The target is a MarR-type helix-turn-helix domain from a protein of Bacillota bacteria. Its sequence is: MENLSPPLFCLLLKNTWQKLSRYYNQRLSGYDLSVPKALLLLEISPDGGENPKSLAAKLDLESSSMTGLLDRLAKKGLVERRPDPDDRRGILIYLTPQGIEARETIKSLVEQLDRKVQEVLPAEDIKTFRRIISVVGKQISK

The binding site is mostly helical, with hydrophobic side chains lying among charged and polar ones. The binder is a 77-residue miniprotein that meets it with two helices. All structures and binding effects described here are computed, and none has been measured.

The starting binder is: HPPSKEEQFRRLLAAYRATLAEYKAHMKEYRAVLARYKAAGGGPEADRLDAELDRMTLEIMGFRLMLRGMEAMIANH

Predicted complex (target, then binder):
Amino acid sequence: MENLSPPLFCLLLKNTWQKLSRYYNQRLSGYDLSVPKALLLLEISPDGGENPKSLAAKLDLESSSMTGLLDRLAKKGLVERRPDPDDRRGILIYLTPQGIEARETIKSLVEQLDRKVQEVLPAEDIKTFRRIISVVGKQISK
Amino acid sequence: HPPSKEEQFRRLLAAYRATLAEYKAHMKEYRAVLARYKAAGGGPEADRLDAELDRMTLEIMGFRLMLRGMEAMIANH
């Protein structure tokens, strides 16, 4: 596949995402987890549930991929489905106690890497980077 | 004569869309195989397919990010 020259922002983000994902997958494998499972666990509030469609939108995943991911996490005992008290036909996804523990482990790992990145960068560069990513994210979202 | 920059960009976008469709088709096949292994009691093969599905999910997330960026560039042009 031929690459454009100069690199597109989306290509730069994709390549960086792939490097981060490999880094995290290596560290998550000892917990029998992966980056997609970790991302989903981080998106579920420890205090309350969220419906599967909202989670899929936040992660930019199709419903079939989200359903499969939730099924696999449920089989690992990390999440559970409960009836939505405000919607008779709906369900909400909740973390189990084991899921909360896994989420905290993932959060600690992510915070550790984030601190290492911040230590090598001037504070002004971090602020600029966060602003640029926010602008790009809004531009490429609906 | 080489194609214009715009034509090269649209061809690349089409190739990425085709790649994403192939990944989705492969994921569907892998889910079916995984379901059969889990019905038979699971084991190392089910674990390997589960990990492969997660890896493919990660690739799709990256492709979707890239496609949305390319589509936004076309819409703003």
């Amino acid at each position: 596949m031929e690459n454009l020259s100069p690199p597109l922002f989306c290509l730069l983000l994709k390549n960086t995402w792939q490097k981060l994902s490999r880094y995290y997958n290596q560290r998550l494998s000892g917990y029998d987890l992966s980056v997609p499972k970790a991302l989903l666990l981080l998106e579920i509030s420890p205090d309350g549930g969220e419906n599967p469609k909202s989670l899929a939108a936040k992660l930019d995943l199709e419903s079939s991929s989200m359903t499969g991911l939730l099924d696999r996490l449920a089989k690992k005992g990390l999440v559970e489905r409960r009836p939505d008290p405000d919607d008779r036909r709906g369900i909400l996804i909740y973390l189990t106690p084991q899921g909360i523990e896994a989420r905290e482990t993932i959060k600690s790992l992510v915070e550790q890497l984030d601190r290492k990145v911040q230590e090598v960068l001037p504070a002004e560069d971090i602020k600029t980077f966060r602003r640029i990513i926010s602008v790009v994210g809004k531009q490429i979202s609906k | 004569h080489p194609p214009s920059k715009e034509e090269q960009f649209r061809r690349l976008l089409a190739a990425y869309r085709a790649t994403l469709a192939e990944y989705k088709a492969h994921m569907k096949e892998y889910r079916a195989v995984l379901a059969r292994y889990k019905a038979a009691g699971g084991g190392p093969e089910a674990d390997r397919l589960d990990a492969e599905l997660d890896r493919m999910t990660l690739e799709i997330m990256g492709f979707r990010l890239m496609l949305r960026g390319m589509e936004a560039m076309i819409a703003n042009h």

## Design 1: Leu65Ala

Leu65, in the binder's second helix, rests against target Leu13. With alanine in its place, the binder is predicted to bind more weakly, and no reliable binding mode emerges. A methyl group is probably too short to maintain the hydrophobic contact. Leucine stays.

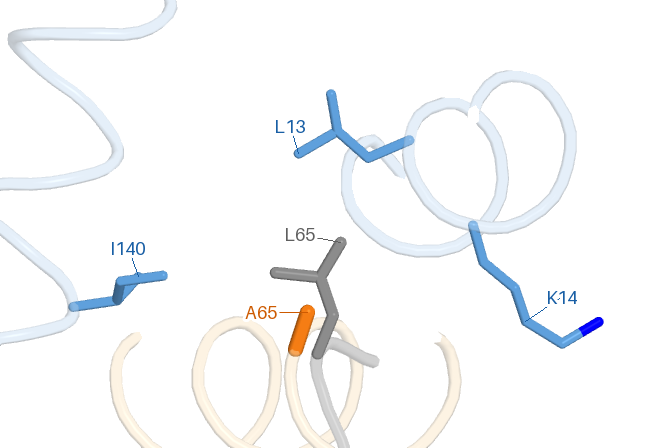
Leu65Ala near target Leu13, Lys14 and Ile140, with the old side chain in gray, the new one in orange and target residues in blue. Throughout, dashed lines are the polar contacts of just the one model drawn; a bond that most other predictions lack is treated as absent in the text.

## Design 2: Met61Val

One helical turn away, binder Met61 lies against target Trp17, Leu39 and Leu61. Valine is predicted to destabilize the complex, and the binder's placement becomes uncertain. Its short, branched side chain may fit this hydrophobic patch less well than flexible methionine, which is retained.

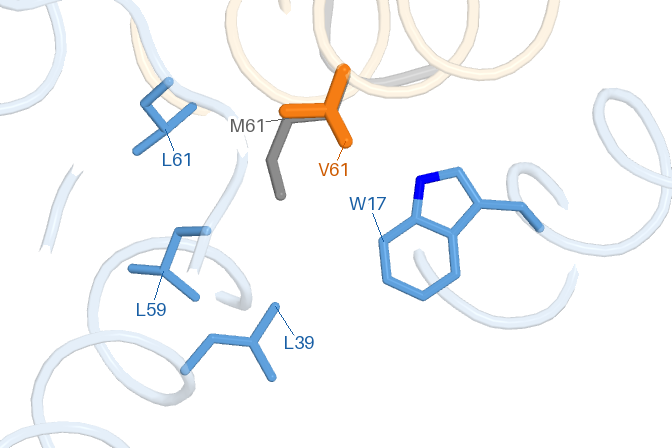
Met61Val with target Trp17, Leu39, Leu59 and Leu61.

## Design 3: Glu59Ile

Glu59, also in the binder's second helix, forms a hydrogen bond with target Gln18. The calculation disfavors isoleucine and finds no convincing arrangement of the complex. A hydrocarbon side chain cannot make that bond and may suit the polar surroundings poorly. The starting binder remains the best design so far.

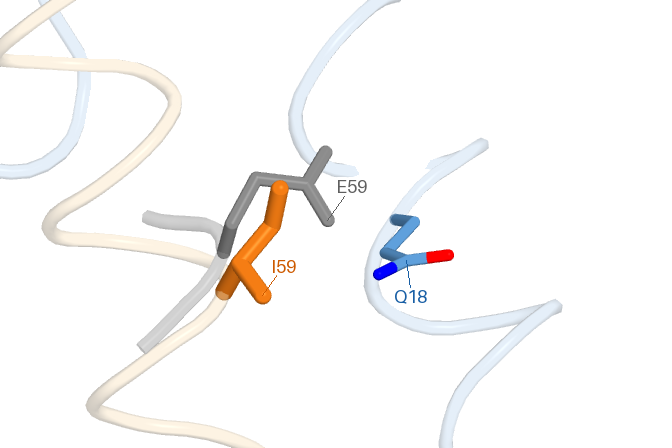
Glu59Ile beside target Gln18.

## Design 4: Leu65Trp

Binder Leu65, the neighbor of target Leu13, now becomes tryptophan. This replacement is predicted to boost binding greatly and is carried forward.

The indole ring keeps the Leu13 contact and reaches target Ile140, suggesting that a large side chain can bridge hydrophobic groups that leucine cannot. The binder also shifts, which may contribute to the gain. In its first helix, Met27 takes over from Lys24 against target Glu62, although the Lys24 salt bridge is lost. Binder Tyr30 settles against target Ser65 and hydrogen-bonds to its backbone, while binder Arg31 loses its bond to that serine.

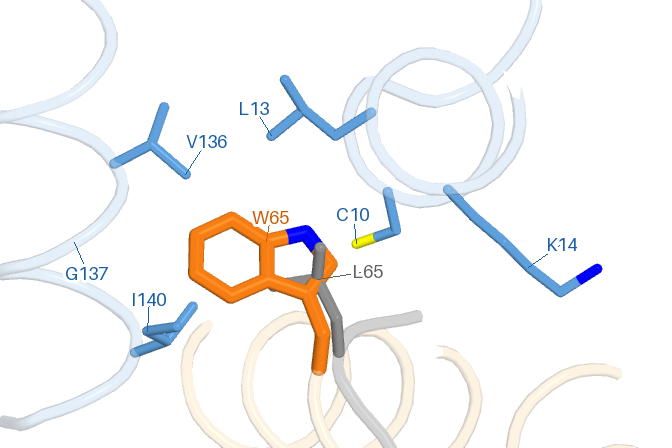
Leu65Trp among target Cys10, Leu13, Lys14, Val136 and Ile140.

## Design 5: Lys38Arg

Lys38, in the binder's first helix, only grazes target Asp71. Although arginine preserves the positive charge, this design is predicted to bind far more weakly than the best design so far, and it cannot be docked with confidence. So faint an original contact does not explain so large an effect. Lysine is kept.

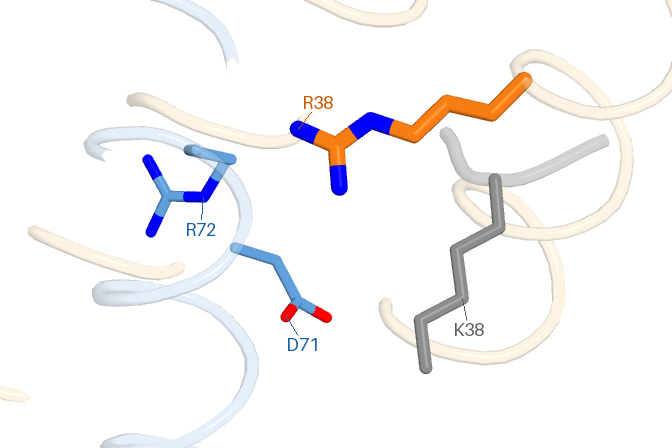
Lys38Arg, laid onto the earlier design's pose, near target Asp71 and Arg72.

## Design 6: Arg31Asn/Leu53Tyr/Asn76Tyr

In the best design so far, binder Arg31 forms a salt bridge with target Glu62, binder Leu53 leans on target Arg72, and binder Asn76 brushes target Gln139. Together, the replacements are predicted to diminish binding sharply, and none is adopted.

The tyrosines make much the same contacts as their predecessors, but Asn31 loses the salt bridge and scarcely reaches target Ser64. Binder Met27, Tyr30 and Gly41 also lose interactions with target Glu62, Ser65 and Lys75, respectively. The first helix seems to loosen its hold, though no single replacement can be blamed.

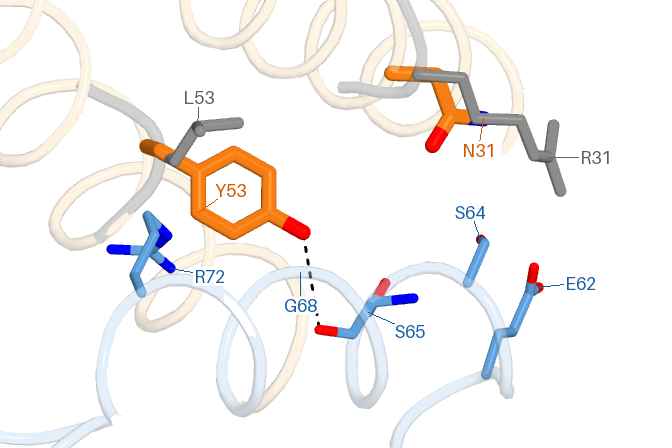
Arg31Asn and Leu53Tyr with target Glu62, Ser64, Ser65 and Arg72.

## Design 7: Met61Pro

Binder Met61 now touches target Leu39 and Leu61. Proline leaves predicted binding about the same, so methionine stays.

Pro61 contacts only target Leu61, which binder Ile60 now also touches, and the salt bridge from binder Arg31 to target Glu62 disappears. The tolerance is surprising, since proline usually strains a helix. Ile60 may compensate. Valine was tested before Trp65 was present, so the two results do not show that small size alone is harmful here.

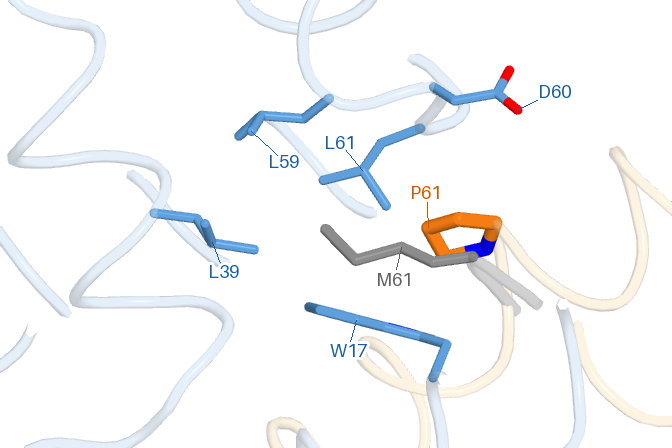
Met61Pro with target Trp17, Leu39 and Leu61.

## Design 8: Asp54Asn

Asp54, in the binder's second helix, sits against target Ser34, hydrogen-bonds to it, and forms salt bridges with target Lys37 and Arg72. Its amide counterpart is predicted to destabilize the complex and is set aside.

Asn54 hydrogen-bonds to Ser34 and Arg72 but cannot form salt bridges. Elsewhere, binder Asp50 loses a backbone hydrogen bond with Arg72, and binder Arg31 loses its salt bridge to target Glu62, which binder Tyr23 now touches. Because the two side chains have nearly the same shape, the missing charge is the likely cause.

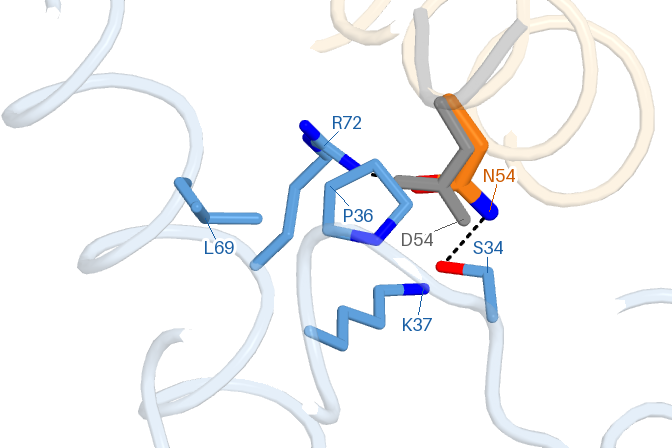
Asp54Asn with target Ser34, Lys37 and Arg72.

## Design 9: Met27Phe/Leu53Ile/Glu59Asp

Binder Met27 contacts target Glu62, binder Leu53 contacts target Arg72, and binder Glu59 no longer has a consistent partner. The calculation strongly disfavors this combination and yields no dependable structure for the complex. A rigid ring might crowd Glu62, and isoleucine and aspartate both favor helices less than the residues they replace, but these effects cannot be separated. All three replacements are dropped.

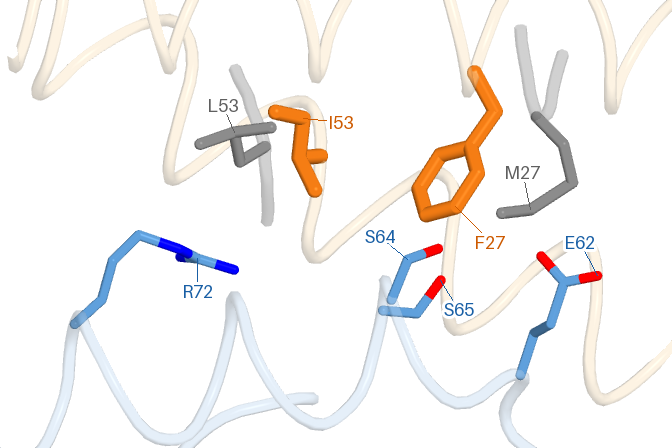
Met27Phe and Leu53Ile, laid onto the earlier design's pose, near target Glu62, Ser65 and Arg72.

## Design 10: Asn76Gln

Near the binder's C-terminus, Asn76 makes marginal contact with target Gln139. Predicted binding is essentially unchanged with glutamine. The longer amide is just as loosely engaged, which suggests that this edge of the interface contributes little. Asparagine remains.

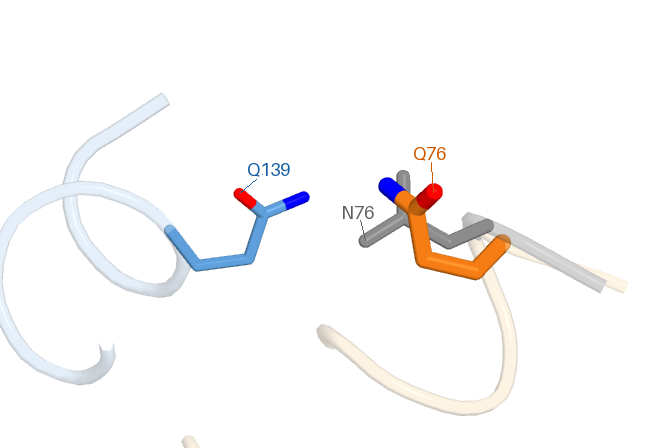
Asn76Gln beside target Gln139.

## Design 11: Asp54Ser

Serine replaces binder Asp54, the partner of target Ser34, Lys37 and Arg72. The resulting design is predicted to bind much more weakly, and aspartate is retained.

Ser54 hydrogen-bonds to Ser34 and Arg72, but both the salt bridges and the packing against Ser34 are gone. Binder Asp50 again loses its backbone hydrogen bond with Arg72. Farther along, binder Leu58 leaves target Trp17, while binder Ala72 meets target Ile140. Asparagine gives up charge, whereas serine gives up both charge and bulk, which plausibly explains its greater cost.

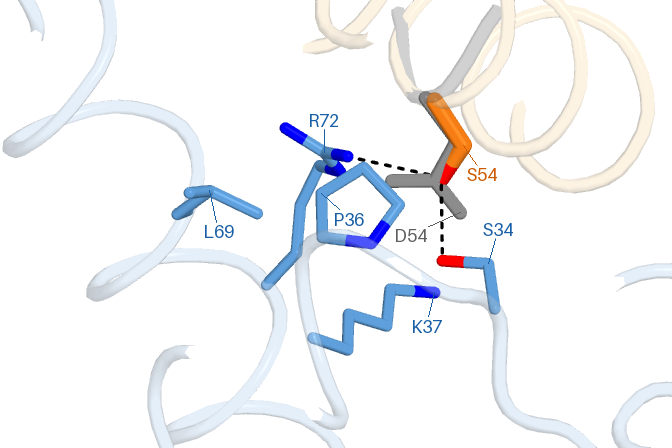
Asp54Ser with target Ser34, Pro36, Lys37 and Arg72.

## Design 12: Leu53Met

Leu53, in the binder's second helix, lies against target Arg72. Methionine is predicted neither to boost nor to diminish binding appreciably. It makes the same contact, so either side chain can apparently provide a nonpolar surface for the arginine. The best design so far keeps leucine.

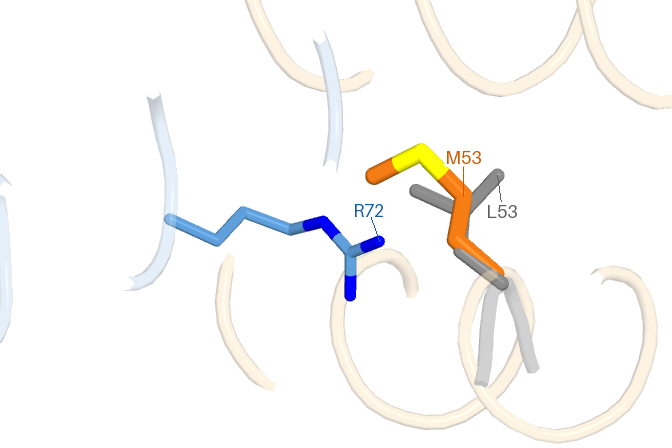
Leu53Met against target Arg72.

## Design 13: Glu59Pro

Binder Glu59 has no persistent target contact in the best design so far. Proline here is predicted to diminish binding and is not adopted.

Pro59 also lacks a steady partner, and the only new contact is between binder Ile60 and target Leu61. These contacts do not account for the result. Proline may disturb the helix, and isoleucine too is a poorer helix former than glutamate, so the position may matter partly for the binder's own structure.

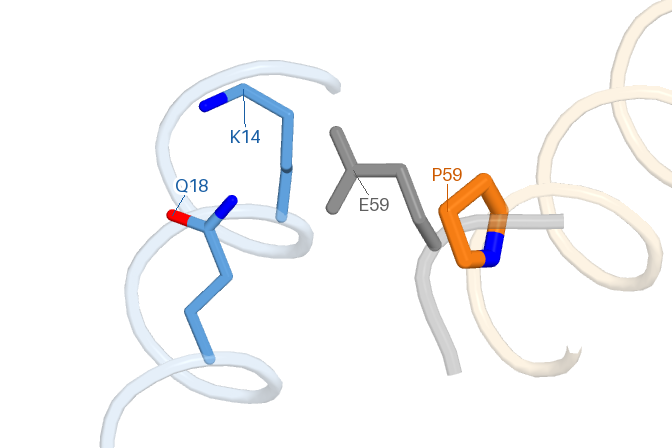
Glu59Pro near target Lys14 and Gln18.

## Design 14: Asp50Trp/Arg68Tyr/Met70Ile

Binder Asp50 forms salt bridges with target Lys37 and Arg72, and it also meets Arg72 through packing and a backbone hydrogen bond. Binder Arg68 pairs with target Asp60 and touches target Ile140, while binder Met70 skims target Cys10.

The replacements are predicted to destabilize the complex severely, leaving no well-defined binding mode, and are discarded. Removing complementary charges at separate parts of the interface is a likely reason, although the share of each replacement is unknown.

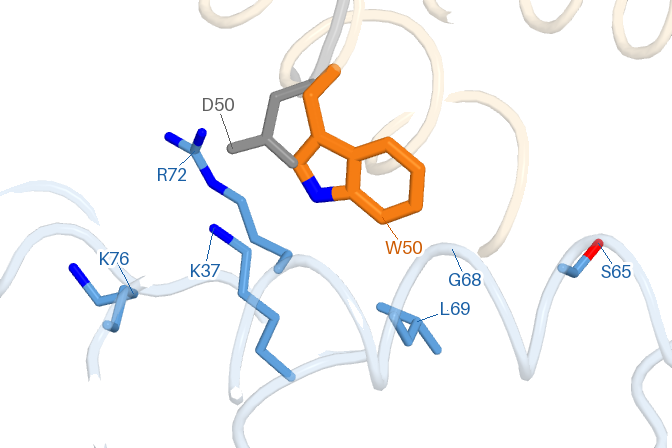
Asp50Trp with target Lys37, Leu69, Arg72 and Lys76.

## Design 15: Met61Phe

Phenylalanine takes the place of binder Met61, which rests on target Leu39 and Leu61. This design is predicted to bind more tightly and becomes the best design so far.

Phe61 keeps both leucine contacts and adds target Pro36. Binder Asp50 gains a salt bridge with target Lys76, while binder Met27 and Thr57 lose contact with target Glu62 and Leu61, respectively. The broad ring probably covers this hydrophobic patch more fully than methionine, valine or proline can.

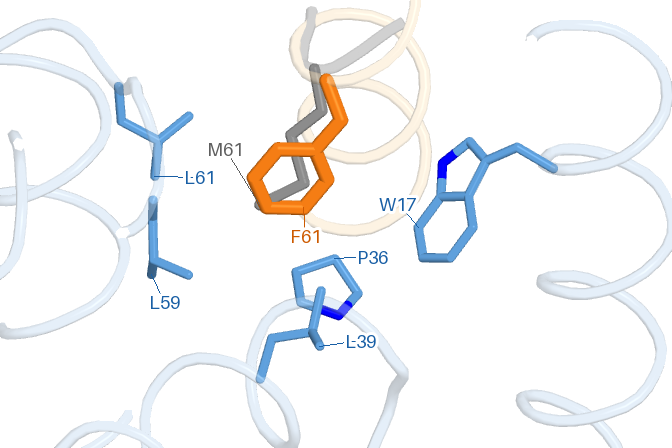
Met61Phe with target Trp17, Pro36, Leu39 and Leu61.

## Design 16: Ile60Glu/Gly62Asp/Trp65Phe

In the binder's second helix, Ile60 lightly touches target Leu61 and Ser65, and Gly62 has no regular partner. Binder Trp65 lies among target Cys10, Leu13, Val136 and Ile140. The calculation favors the combined replacements, and all three are carried forward.

Binder Glu60 rests on target Leu61 and hydrogen-bonds to target Ser65 and the backbone of target Glu62. Binder Asp62 bonds to target Gln18, and binder Phe65 contacts target Cys10 and Lys14. Binder Met27 and Thr57 recover their lost contacts, and Tyr30 meets target Ser64, but binder Leu58 and Phe61 release target Ser21 and Pro36, respectively. The new hydrogen bonds may outweigh the smaller ring's reduced reach, though no replacement can be credited individually.

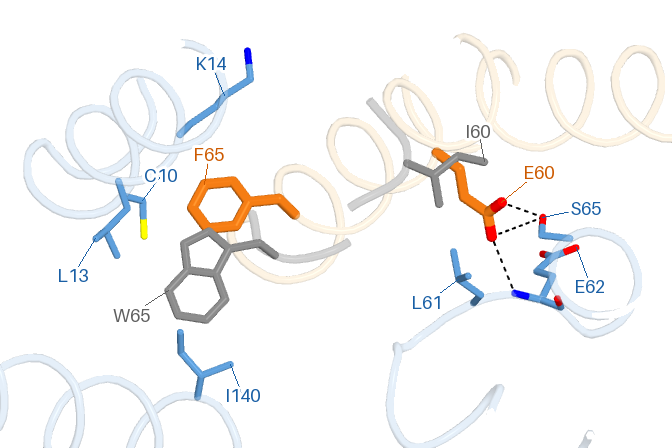
Ile60Glu and Trp65Phe with target Cys10, Lys14, Leu61, Glu62 and Ser65.

## Design 17: Leu58Val

Leu58, midway along the binder's second helix, contacts target Val35 and Pro36. With valine, the predicted stability of the complex is about the same, and leucine is kept.

Val58 touches only Pro36. However, binder Phe61 regains its own contact with Pro36, and binder Asp62 adds a hydrogen bond to target Trp17. These adjustments may offset the shorter side chain.

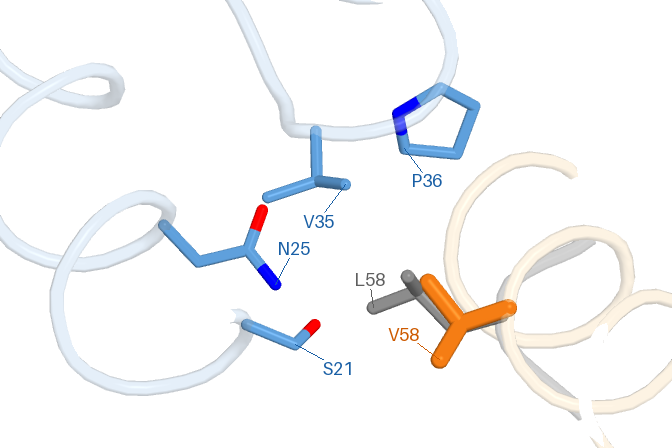
Leu58Val with target Ser21, Val35 and Pro36.

## What the target asks of a binder

The best design overall is design 16, which differs from the start by Ile60Glu/Met61Phe/Gly62Asp/Leu65Phe. It is predicted to bind far more tightly than the starting binder, with a confidently modelled interface.

Its sequence is: HPPSKEEQFRRLLAAYRATLAEYKAHMKEYRAVLARYKAAGGGPEADRLDAELDRMTLEEFDFRFMLRGMEAMIANH

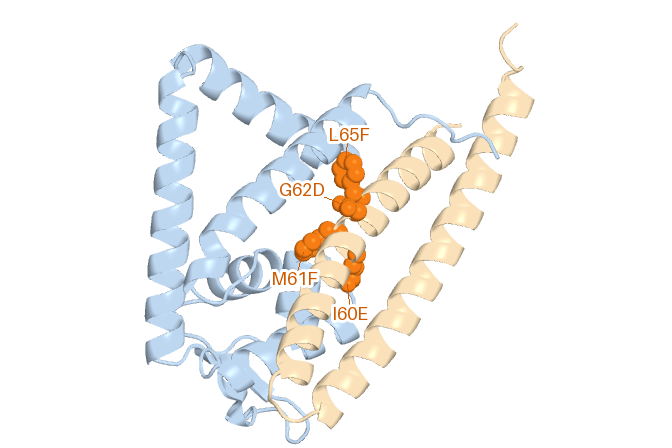
The final complex, with the target in pale blue, the binder in pale orange and side chains that differ from the start as orange spheres.

The predictions favor aromatic side chains at binder positions 61 and 65. Phenylalanine at 61 covers target Leu39 and Leu61. At 65, tryptophan gives the largest predicted gain, and phenylalanine serves alongside binder Glu60 and Asp62, which hydrogen-bond to nearby polar groups.

Complementary charges surround this hydrophobic center. Binder Asp54 and Asp50 face target Lys37 and Arg72, with the clearest evidence for needing a negative charge at 54. Binder Arg64 and Arg68 pair with target Asp60, and binder Lys38 with target Asp71. Along the binder's first helix, Tyr23, Met27, Tyr30 and Arg31 cover target Glu62, Ser64 and Ser65.

Conservative replacements appear tolerated at binder positions 53 (methionine), 58 (valine) and 76 (glutamine). The calculations argue against alanine at 65, valine at 61, asparagine or serine at 54, isoleucine or proline at 59, and arginine at 38.